# Side-chain replacements in a minibinder against an LprI-like protein

The target is the lysozyme inhibitor LprI-like N-terminal domain-containing protein from Sphingomonadaceae.

Target sequence: MSLMLMLAAVSVSPDCKNTSVQAELNDCAHSEFLKADRALNAQWKTTLRLFRERSPDDEARLRAAQRAWLTFRDAECEARWPFDLGVSLDKMLHINCLTNLTIERTEMLAELAKDI

Starting binder sequence: SEEIHQAILELINKVRFRKGDYSKEELLQMVEDFLKALHRSDASDADKRYYRKVAYDLYRQVLRQ

Predicted complex (target, then binder):
């Protein structure tokens, strides 16, 4: 049995609407975070471009805000649900916390892009 | 207990992945019913505090829907 076959089998995602199994819900939480992260990165590129077109100072202010937000997100979710010292439920709740804050930030960046 | 853990996992699944199957009022009632069952359970005080924290977090998530 090759290592590649074992790794490929581990990558299969469950049907998240039809599970209450802890391990499957943890995989679902990770998948939802990756979706939220991709959406944030896409919105970030759009909003950053608009700020950069206004001025280098506007770009710098937005980059500073994003760095501060990222630090806040990670610290907040660690304070609520410590990841490395928690059980499987805490790890899932930590990831869900990251996802929720990431979605909210994406919405804030979209609002900023509309305001120009 | 195992029953409480399974109940909270089912509730989390409903709130996060099955929003369209339930009204906001139904989800809030499910969280309240979980809290009543938790209160009456023989779980330790520490477990009751922990699962109450999880349930309140879910309650807030439903309110934002």
């Amino acid at each position: 049995m090759s290592l590649m076959l074992m790794l490929a089998a581990v990558s299969v995602s469950p049907d998240c609407k039809n599970t209450s199994v802890q391990a499957e819900l943890n995989d679902c939480a990770h998948s939802e975070f990756l979706k939220a992260d991709r959406a944030l990165n896409a919105q970030w590129k759009t909003t950053l471009r608009l700020f950069r077109e206004r001025s280098p100072d506007d770009e710098a202010r937005l980059r500073a805000a994003q760095r501060a937000w990222l630090t806040f997100r990670d610290a907040e979710c660690e304070a609520r649900w410590p990841f490395d010292l928690g059980v499987s439920l805490d790890k899932m709740l930590h990831i869900n916390c990251l996802t929720n804050l990431t979605i909210e930030r994406t919405e804030m960046l979209a609002e900023l892009a509309k305001d120009i | 207990s195992e029953e409480i853990h399974q109940a909270i996992l089912e509730l989390i699944n409903k709130v996060r992945f099955r929003k369209g199957d339930y009204s906001k009022e139904e989800l809030l009632q499910m969280v309240e019913d979980f809290l009543k069952a938790l209160h009456r359970s023989d779980a330790s005080d520490a477990d009751k505090r922990y699962y109450r924290k999880v349930a309140y977090d879910l309650y807030r998530q439903v309110l934002r829907q």

All structures and binding effects described here were computed, and none was measured.

## Trial 1: F17A

F17A, in the binder's first helix, was computed to be strongly unfavorable relative to the starting design, the initial baseline. The phenylalanine had rested against target C16, K17, L25, C28 and E32. The alanine variant could not be placed reliably on the target, so its contacts are unknown, but a methyl group probably left most of that surface uncovered.

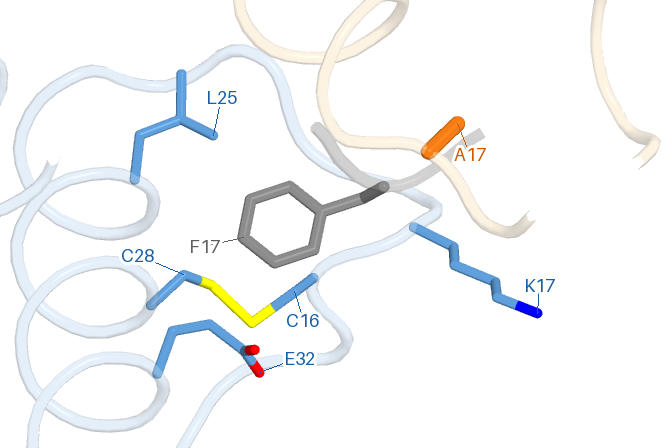
F17A laid onto the earlier design's pose, with the old side chain gray, the new one orange, and target C16, K17, L25, C28 and E32 blue. Each close-up shows one of several predicted models, with close polar atoms joined by dashes; a bond that most other predictions lack is treated as absent in the text.

## Trial 2: V54Q

In the third helix, V54Q was computed to be unfavorable. Valine had sat against target W81 and L93, and the variant yielded no dependable binding geometry. A longer side chain with a polar amide is likely a poor match for these hydrophobic neighbors.

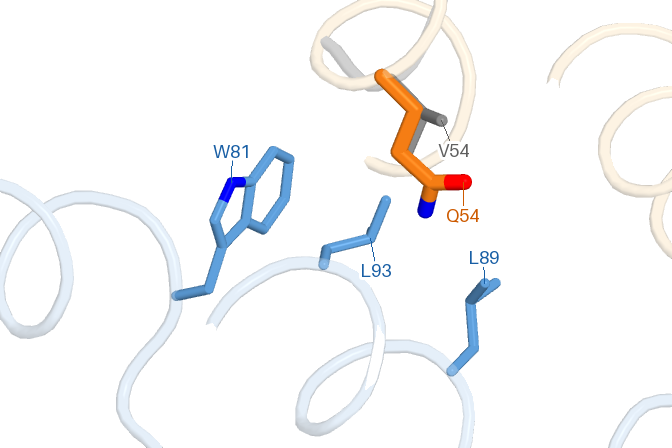
V54Q beside target W81, L89 and L93.

## Trial 3: L9S

The computed effect of L9S, in the first helix, was unfavorable. Leucine had touched target Q22 and L25, whereas the serine variant's placement was uncertain. Serine may simply offer too little nonpolar surface here.

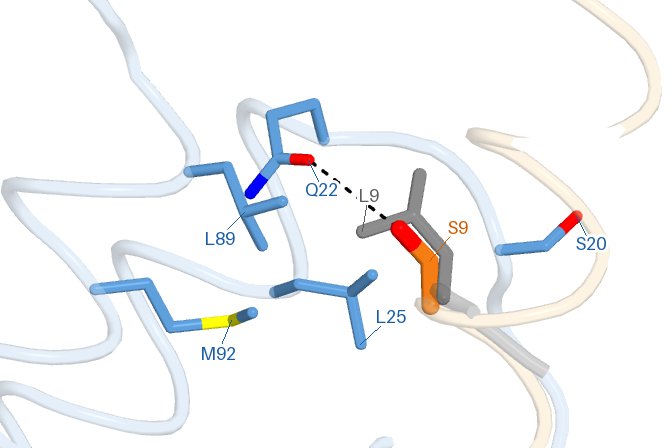
L9S with target S20, Q22, L25, L89 and M92.

## Trial 4: R64Q

R64Q, near the end of the third helix, was computed to be roughly neutral, and the baseline kept its arginine. The salt bridge to target E104 disappeared, and glutamine found no lasting partner. That ion pair apparently contributed little, as is common where water competes for charged groups.

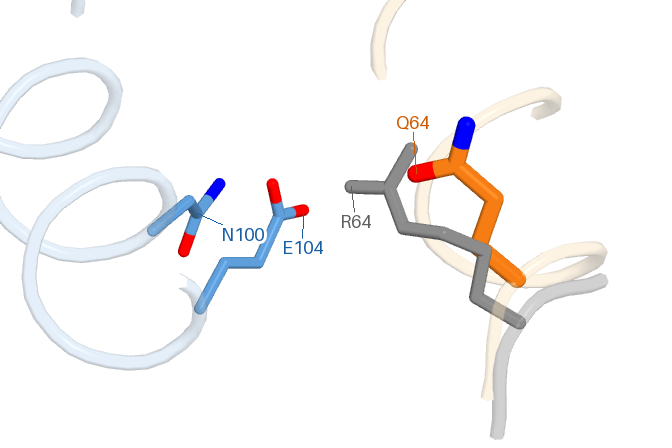
R64Q near target N100 and E104.

## Trial 5: L9K

For L9K, the computed result was strongly unfavorable. In place of leucine's contacts with target Q22 and L25, there was no trustworthy model of the complex. Lysine has ample length, so the likelier problem was a flexible, charged side chain next to the hydrophobic L25.

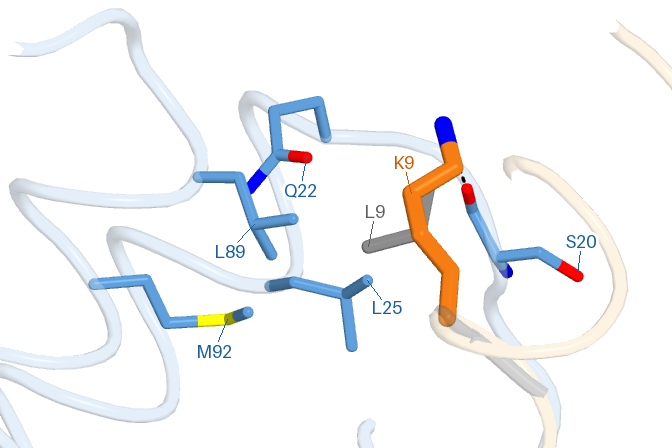
L9K among target S20, Q22, L25, L89 and M92.

## Trial 6: Y50M

Y50M, in the third helix, was computed to be unfavorable. Tyrosine had leaned against target L89 and D90 and hydrogen-bonded to D90. The variant's position on the target was unresolved, but methionine has neither the flat ring nor the hydroxyl, and either loss could have mattered.

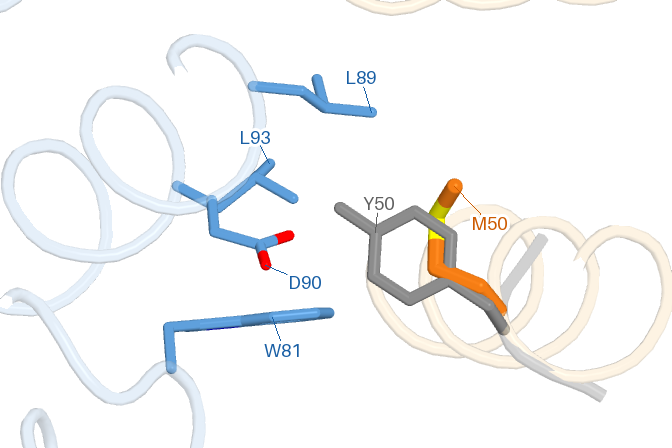
Y50M with target W81, L89, D90 and L93.

## Trial 7: R16I

R16I, in the first helix, was computed to be favorable and became the baseline. Arginine had hydrogen-bonded to target N96 and N100, while isoleucine kept only close contact with N96. Elsewhere, binder Q6 gained a hydrogen bond to target S20, binder L9 reached S20, and binder N13 settled against target T19, although binder F17 lost touch with target K17.

Hydrogen bonds do not always repay the cost of immobilizing a long side chain and stripping water from its charge. The compact isoleucine may have avoided that cost and let the helix sit better.

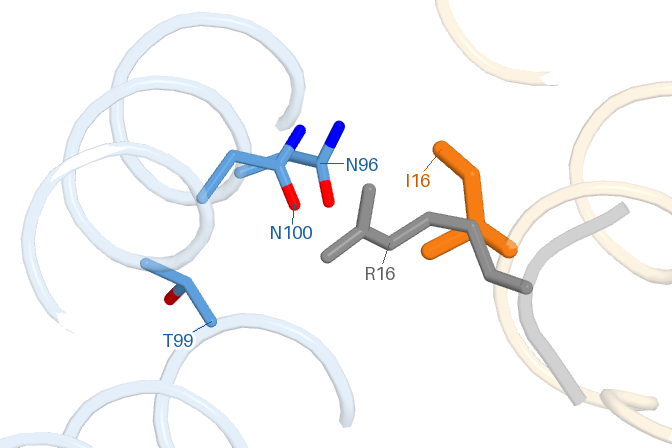
R16I facing target N96, T99 and N100.

## Trial 8: N13D

On the new baseline, N13D was computed to be unfavorable. This first-helix asparagine had hydrogen-bonded to the backbone of target C16 and T19, whereas aspartate only grazed C16, K17 and T19. Binder L9 also lost contact with target Q22. Aspartate has nearly the same shape as asparagine but cannot donate a side-chain hydrogen bond, which suggests that this target loop needs a donor.

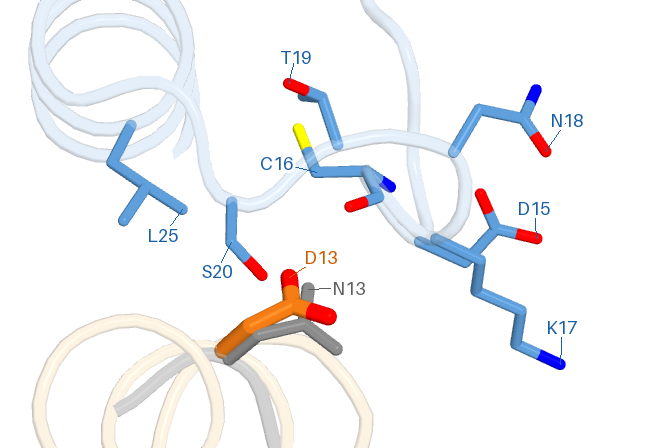
N13D alongside target D15, C16, K17, N18, T19, S20 and L25.

## Trial 9: L9M

L9M also came out as unfavorable in the computation. Leucine in this baseline touched target S20, Q22 and L25, but methionine retained only Q22. Hydrophobicity alone was evidently insufficient, perhaps because an unbranched, flexible chain covered the site less well.

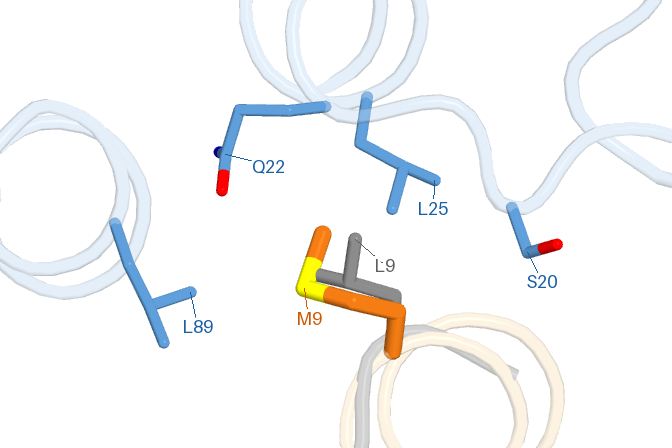
L9M with target S20, Q22, L25 and L89.

## Trial 10: L9R

The replacement L9R was computed to be unfavorable. Arginine stayed against target S20 and L25 and hydrogen-bonded to the S20 backbone, but it lost Q22. Binder Y50 also gained a hydrogen bond to the backbone of target D90. As with lysine, placing a mobile, charged chain here may have cost more than its interactions returned.

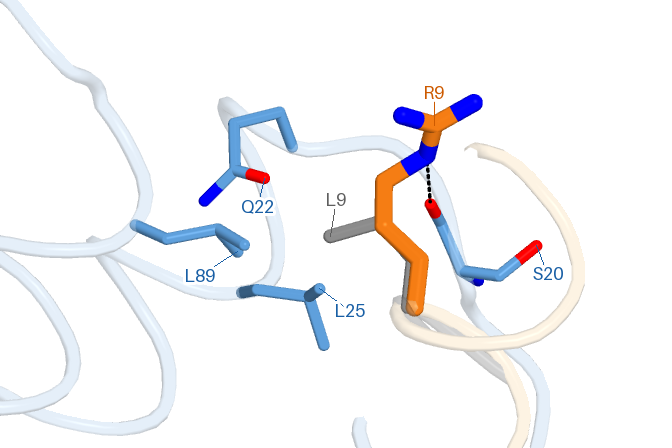
L9R next to target S20, Q22, L25 and L89.

## Trial 11: F17I

A strongly unfavorable effect was computed for F17I. Phenylalanine had spanned target C16, L25, C28, A29 and E32, while isoleucine reached only C16 and C28. Binder N13 traded contact with target T19 for L25, binder I16 picked up target M92, and binder L9 lost target Q22. Together with F17A, this suggests that the patch needs the reach and breadth of the ring.

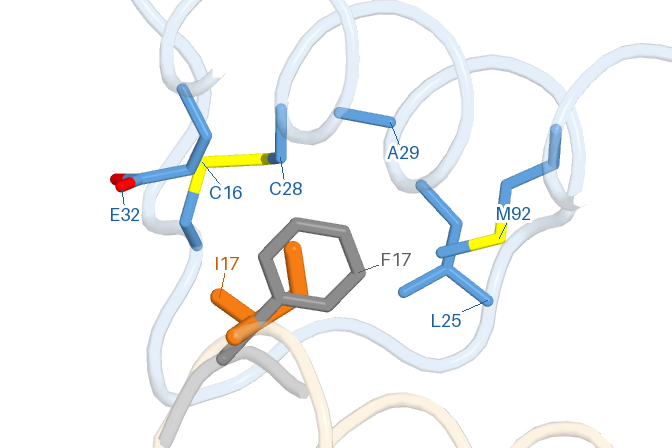
F17I with target C16, L25, C28, A29, E32 and M92.

## Trial 12: L9Y

L9Y was computed to make little difference, so leucine stayed. Tyrosine preserved the contacts with target S20 and L25, added L89, and hydrogen-bonded to Q22. Binder Y50 exchanged its packing against target D90 for contact with V87 and a hydrogen bond to the D90 backbone. Meanwhile, binder Q6 lost its bond to target S20, and binder N13 its packing against T19. The ring seems to have supplied a broad nonpolar surface much as leucine did, with gains and losses roughly canceling.

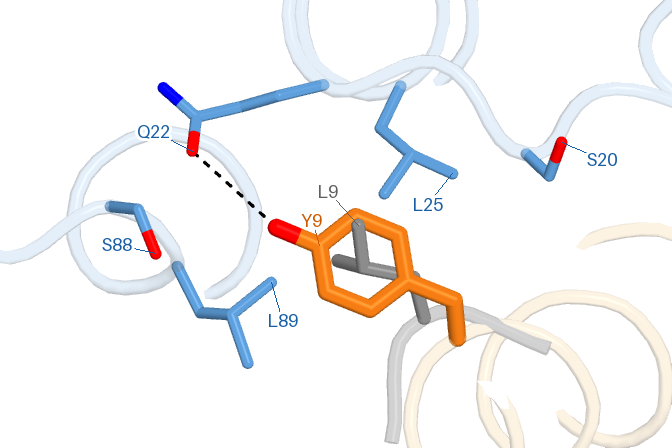
L9Y among target S20, Q22, L25, S88 and L89.

## Trial 13: D57F

In the third helix, D57F was computed to be unfavorable. Aspartate had rested against target W81, and phenylalanine extended that contact to L93 and N96. However, binder Q61 lost its hydrogen bond to N96. The bulky ring may have disturbed a neighboring interaction worth more than the added packing.

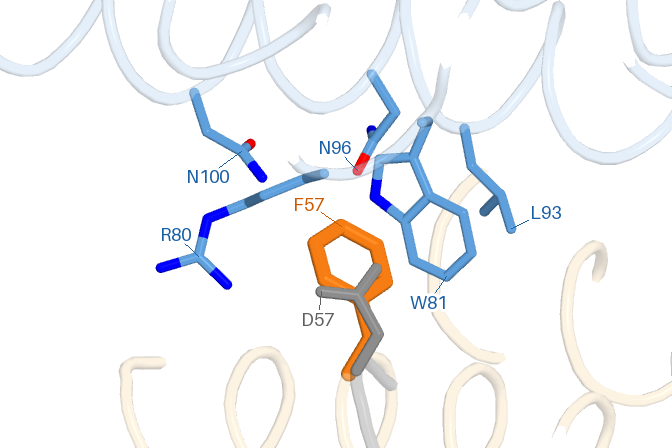
D57F with target R80, W81, L93, N96 and N100.

## Trial 14: N13Q

The computation found N13Q favorable, and it joined R16I in the baseline. Asparagine had bonded to the backbone of target C16 and T19. Glutamine bonded to the backbone of N18 and T19 instead, and lay against K17 and N18. Binder K19, in the loop after the first helix, gained contact with target K17 and a hydrogen bond to N18, while binder D57 gained one to target W81.

In exchange, binder Q6 lost its bond to target S20, and binder L9 left target Q22 and L25. Unlike aspartate, glutamine keeps the amide donor, and its extra methylene plausibly let it fit further along the target loop.

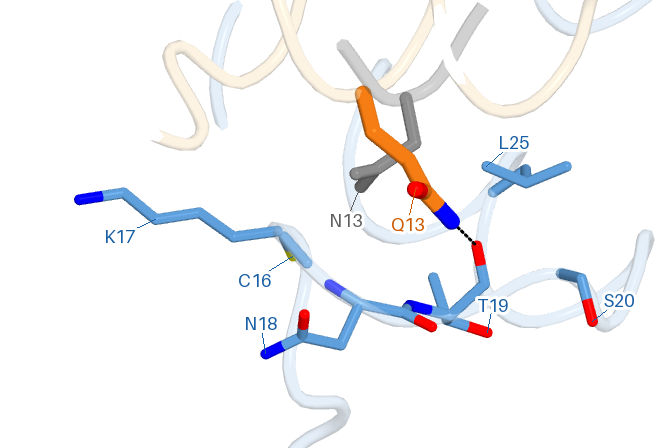
N13Q alongside target C16, K17, N18, T19, S20 and L25.

## Trial 15: D57Y

Against this baseline, D57Y was computed to be unfavorable. Aspartate now formed a salt bridge with target R80 and a hydrogen bond with W81. Tyrosine gave up both, lying against R80, W81 and L93 and bonding to N96 and the C97 backbone. Binder Y50 gained target V87 and L89, but binder F17 lost target A29, and binder Q61 lost its bond to N96 and its packing against N100. Both aromatic replacements thus reached N96 while Q61 lost its bond there, which points to crowding.

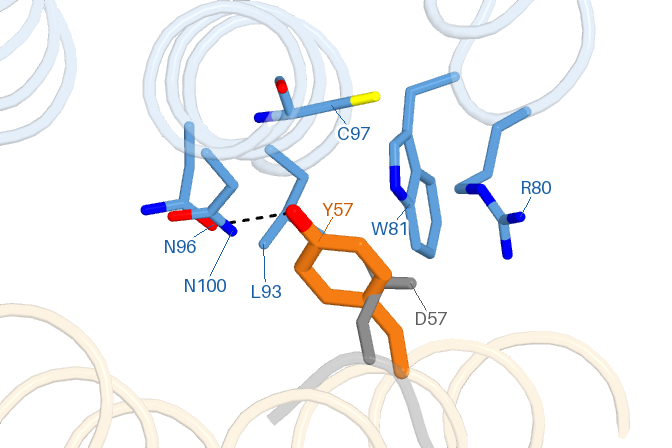
D57Y with target R80, W81, L93, N96, C97 and N100.

## Trial 16: Y50H

The outcome computed for Y50H was unfavorable. Histidine kept the hydrogen bond to target D90 and added contact with V87, while binder R64 lost its packing against target N100. These contacts do not clearly explain the result, though both this trial and Y50M fit a preference for tyrosine's larger ring and hydroxyl.

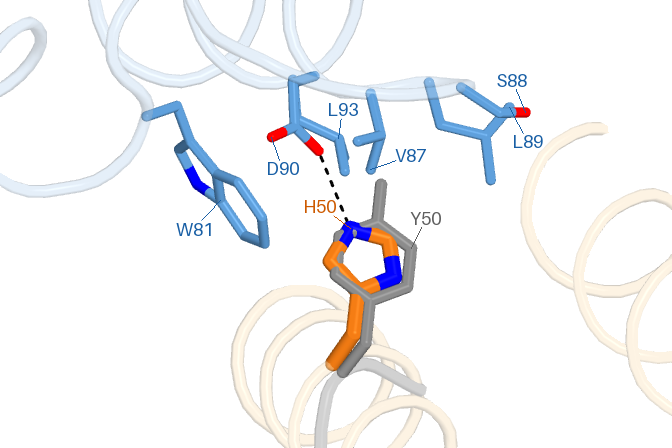
Y50H near target W81, V87, S88, L89, D90 and L93.

## Trial 17: L27Q

L27Q, in the second helix, was computed to be unfavorable. Neither residue made steady contact with the target, yet the interface shifted. Binder H5 gained a hydrogen bond to target Q22, and binder L9 moved from target S20 to Q22 and L25. Binder I12 lost target L89, and binder Q13 lost target K17. The effect was presumably indirect, perhaps through looser packing among the binder's own helices.

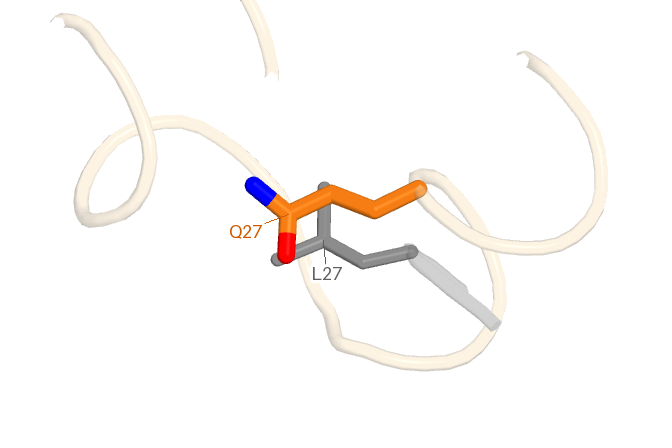
L27Q, with no target residue close enough to be drawn.

## Trial 18: Q61L

For Q61L, in the third helix, the computed effect was strongly unfavorable. Glutamine had hydrogen-bonded to target N96 and N100, which leucine merely brushed. Binder Y50 gained contact with target L89, but binder F17 lost target A29 and binder R64 lost N100. Leucine cannot pair with the asparagine amides, so it probably left them without a good partner.

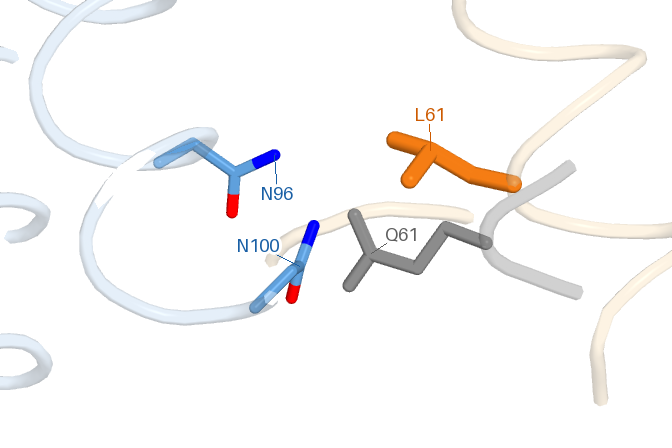
Q61L facing target N96 and N100.

## The final design and what the target favors

The best design was N13Q/R16I, computed to be far more favorable than the start, with a confidently modelled interface.

Final binder sequence: SEEIHQAILELIQKVIFRKGDYSKEELLQMVEDFLKALHRSDASDADKRYYRKVAYDLYRQVLRQ

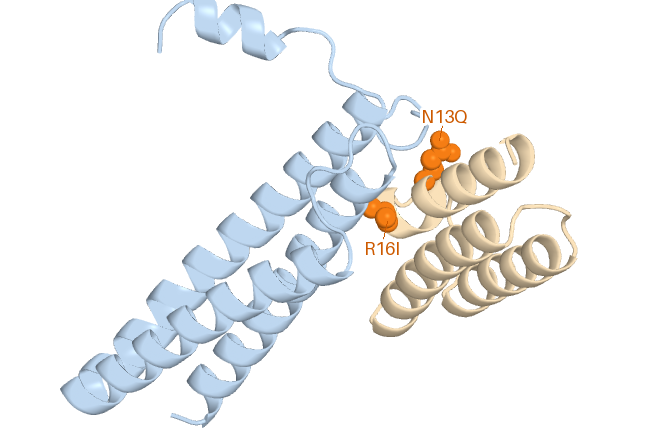
The whole final complex, with the target pale blue, the binder pale orange, and the side chains changed from the start as orange spheres.

On the binder's first helix, the predictions favor a large aromatic ring at position 17, covering target C16, L25, C28 and A29. They favor glutamine at 13, where a neutral amide can bond to the backbone of target N18 and T19, and compact isoleucine over arginine at 16, against target N96. At position 9, leucine and tyrosine did about equally well, while small, charged or slender flexible side chains fared worse.

On the third helix, the predictions favor tyrosine at 50, bonded to target D90, and nonpolar valine at 54, against target W81 and L93. Position 57 appears to suit a small aspartate beside target R80 and W81, leaving room for the glutamine at 61 to bond to target N96 and N100. The salt bridge from binder R64 to target E104 looked dispensable in the starting design.

The predictions argue most strongly against shrinking binder F17, putting lysine at 9, or replacing the amide of Q61 with leucine. They also disfavor aspartate at 13, aromatic bulk at 57, and glutamine in place of V54 or L27, even though L27 lies outside the interface.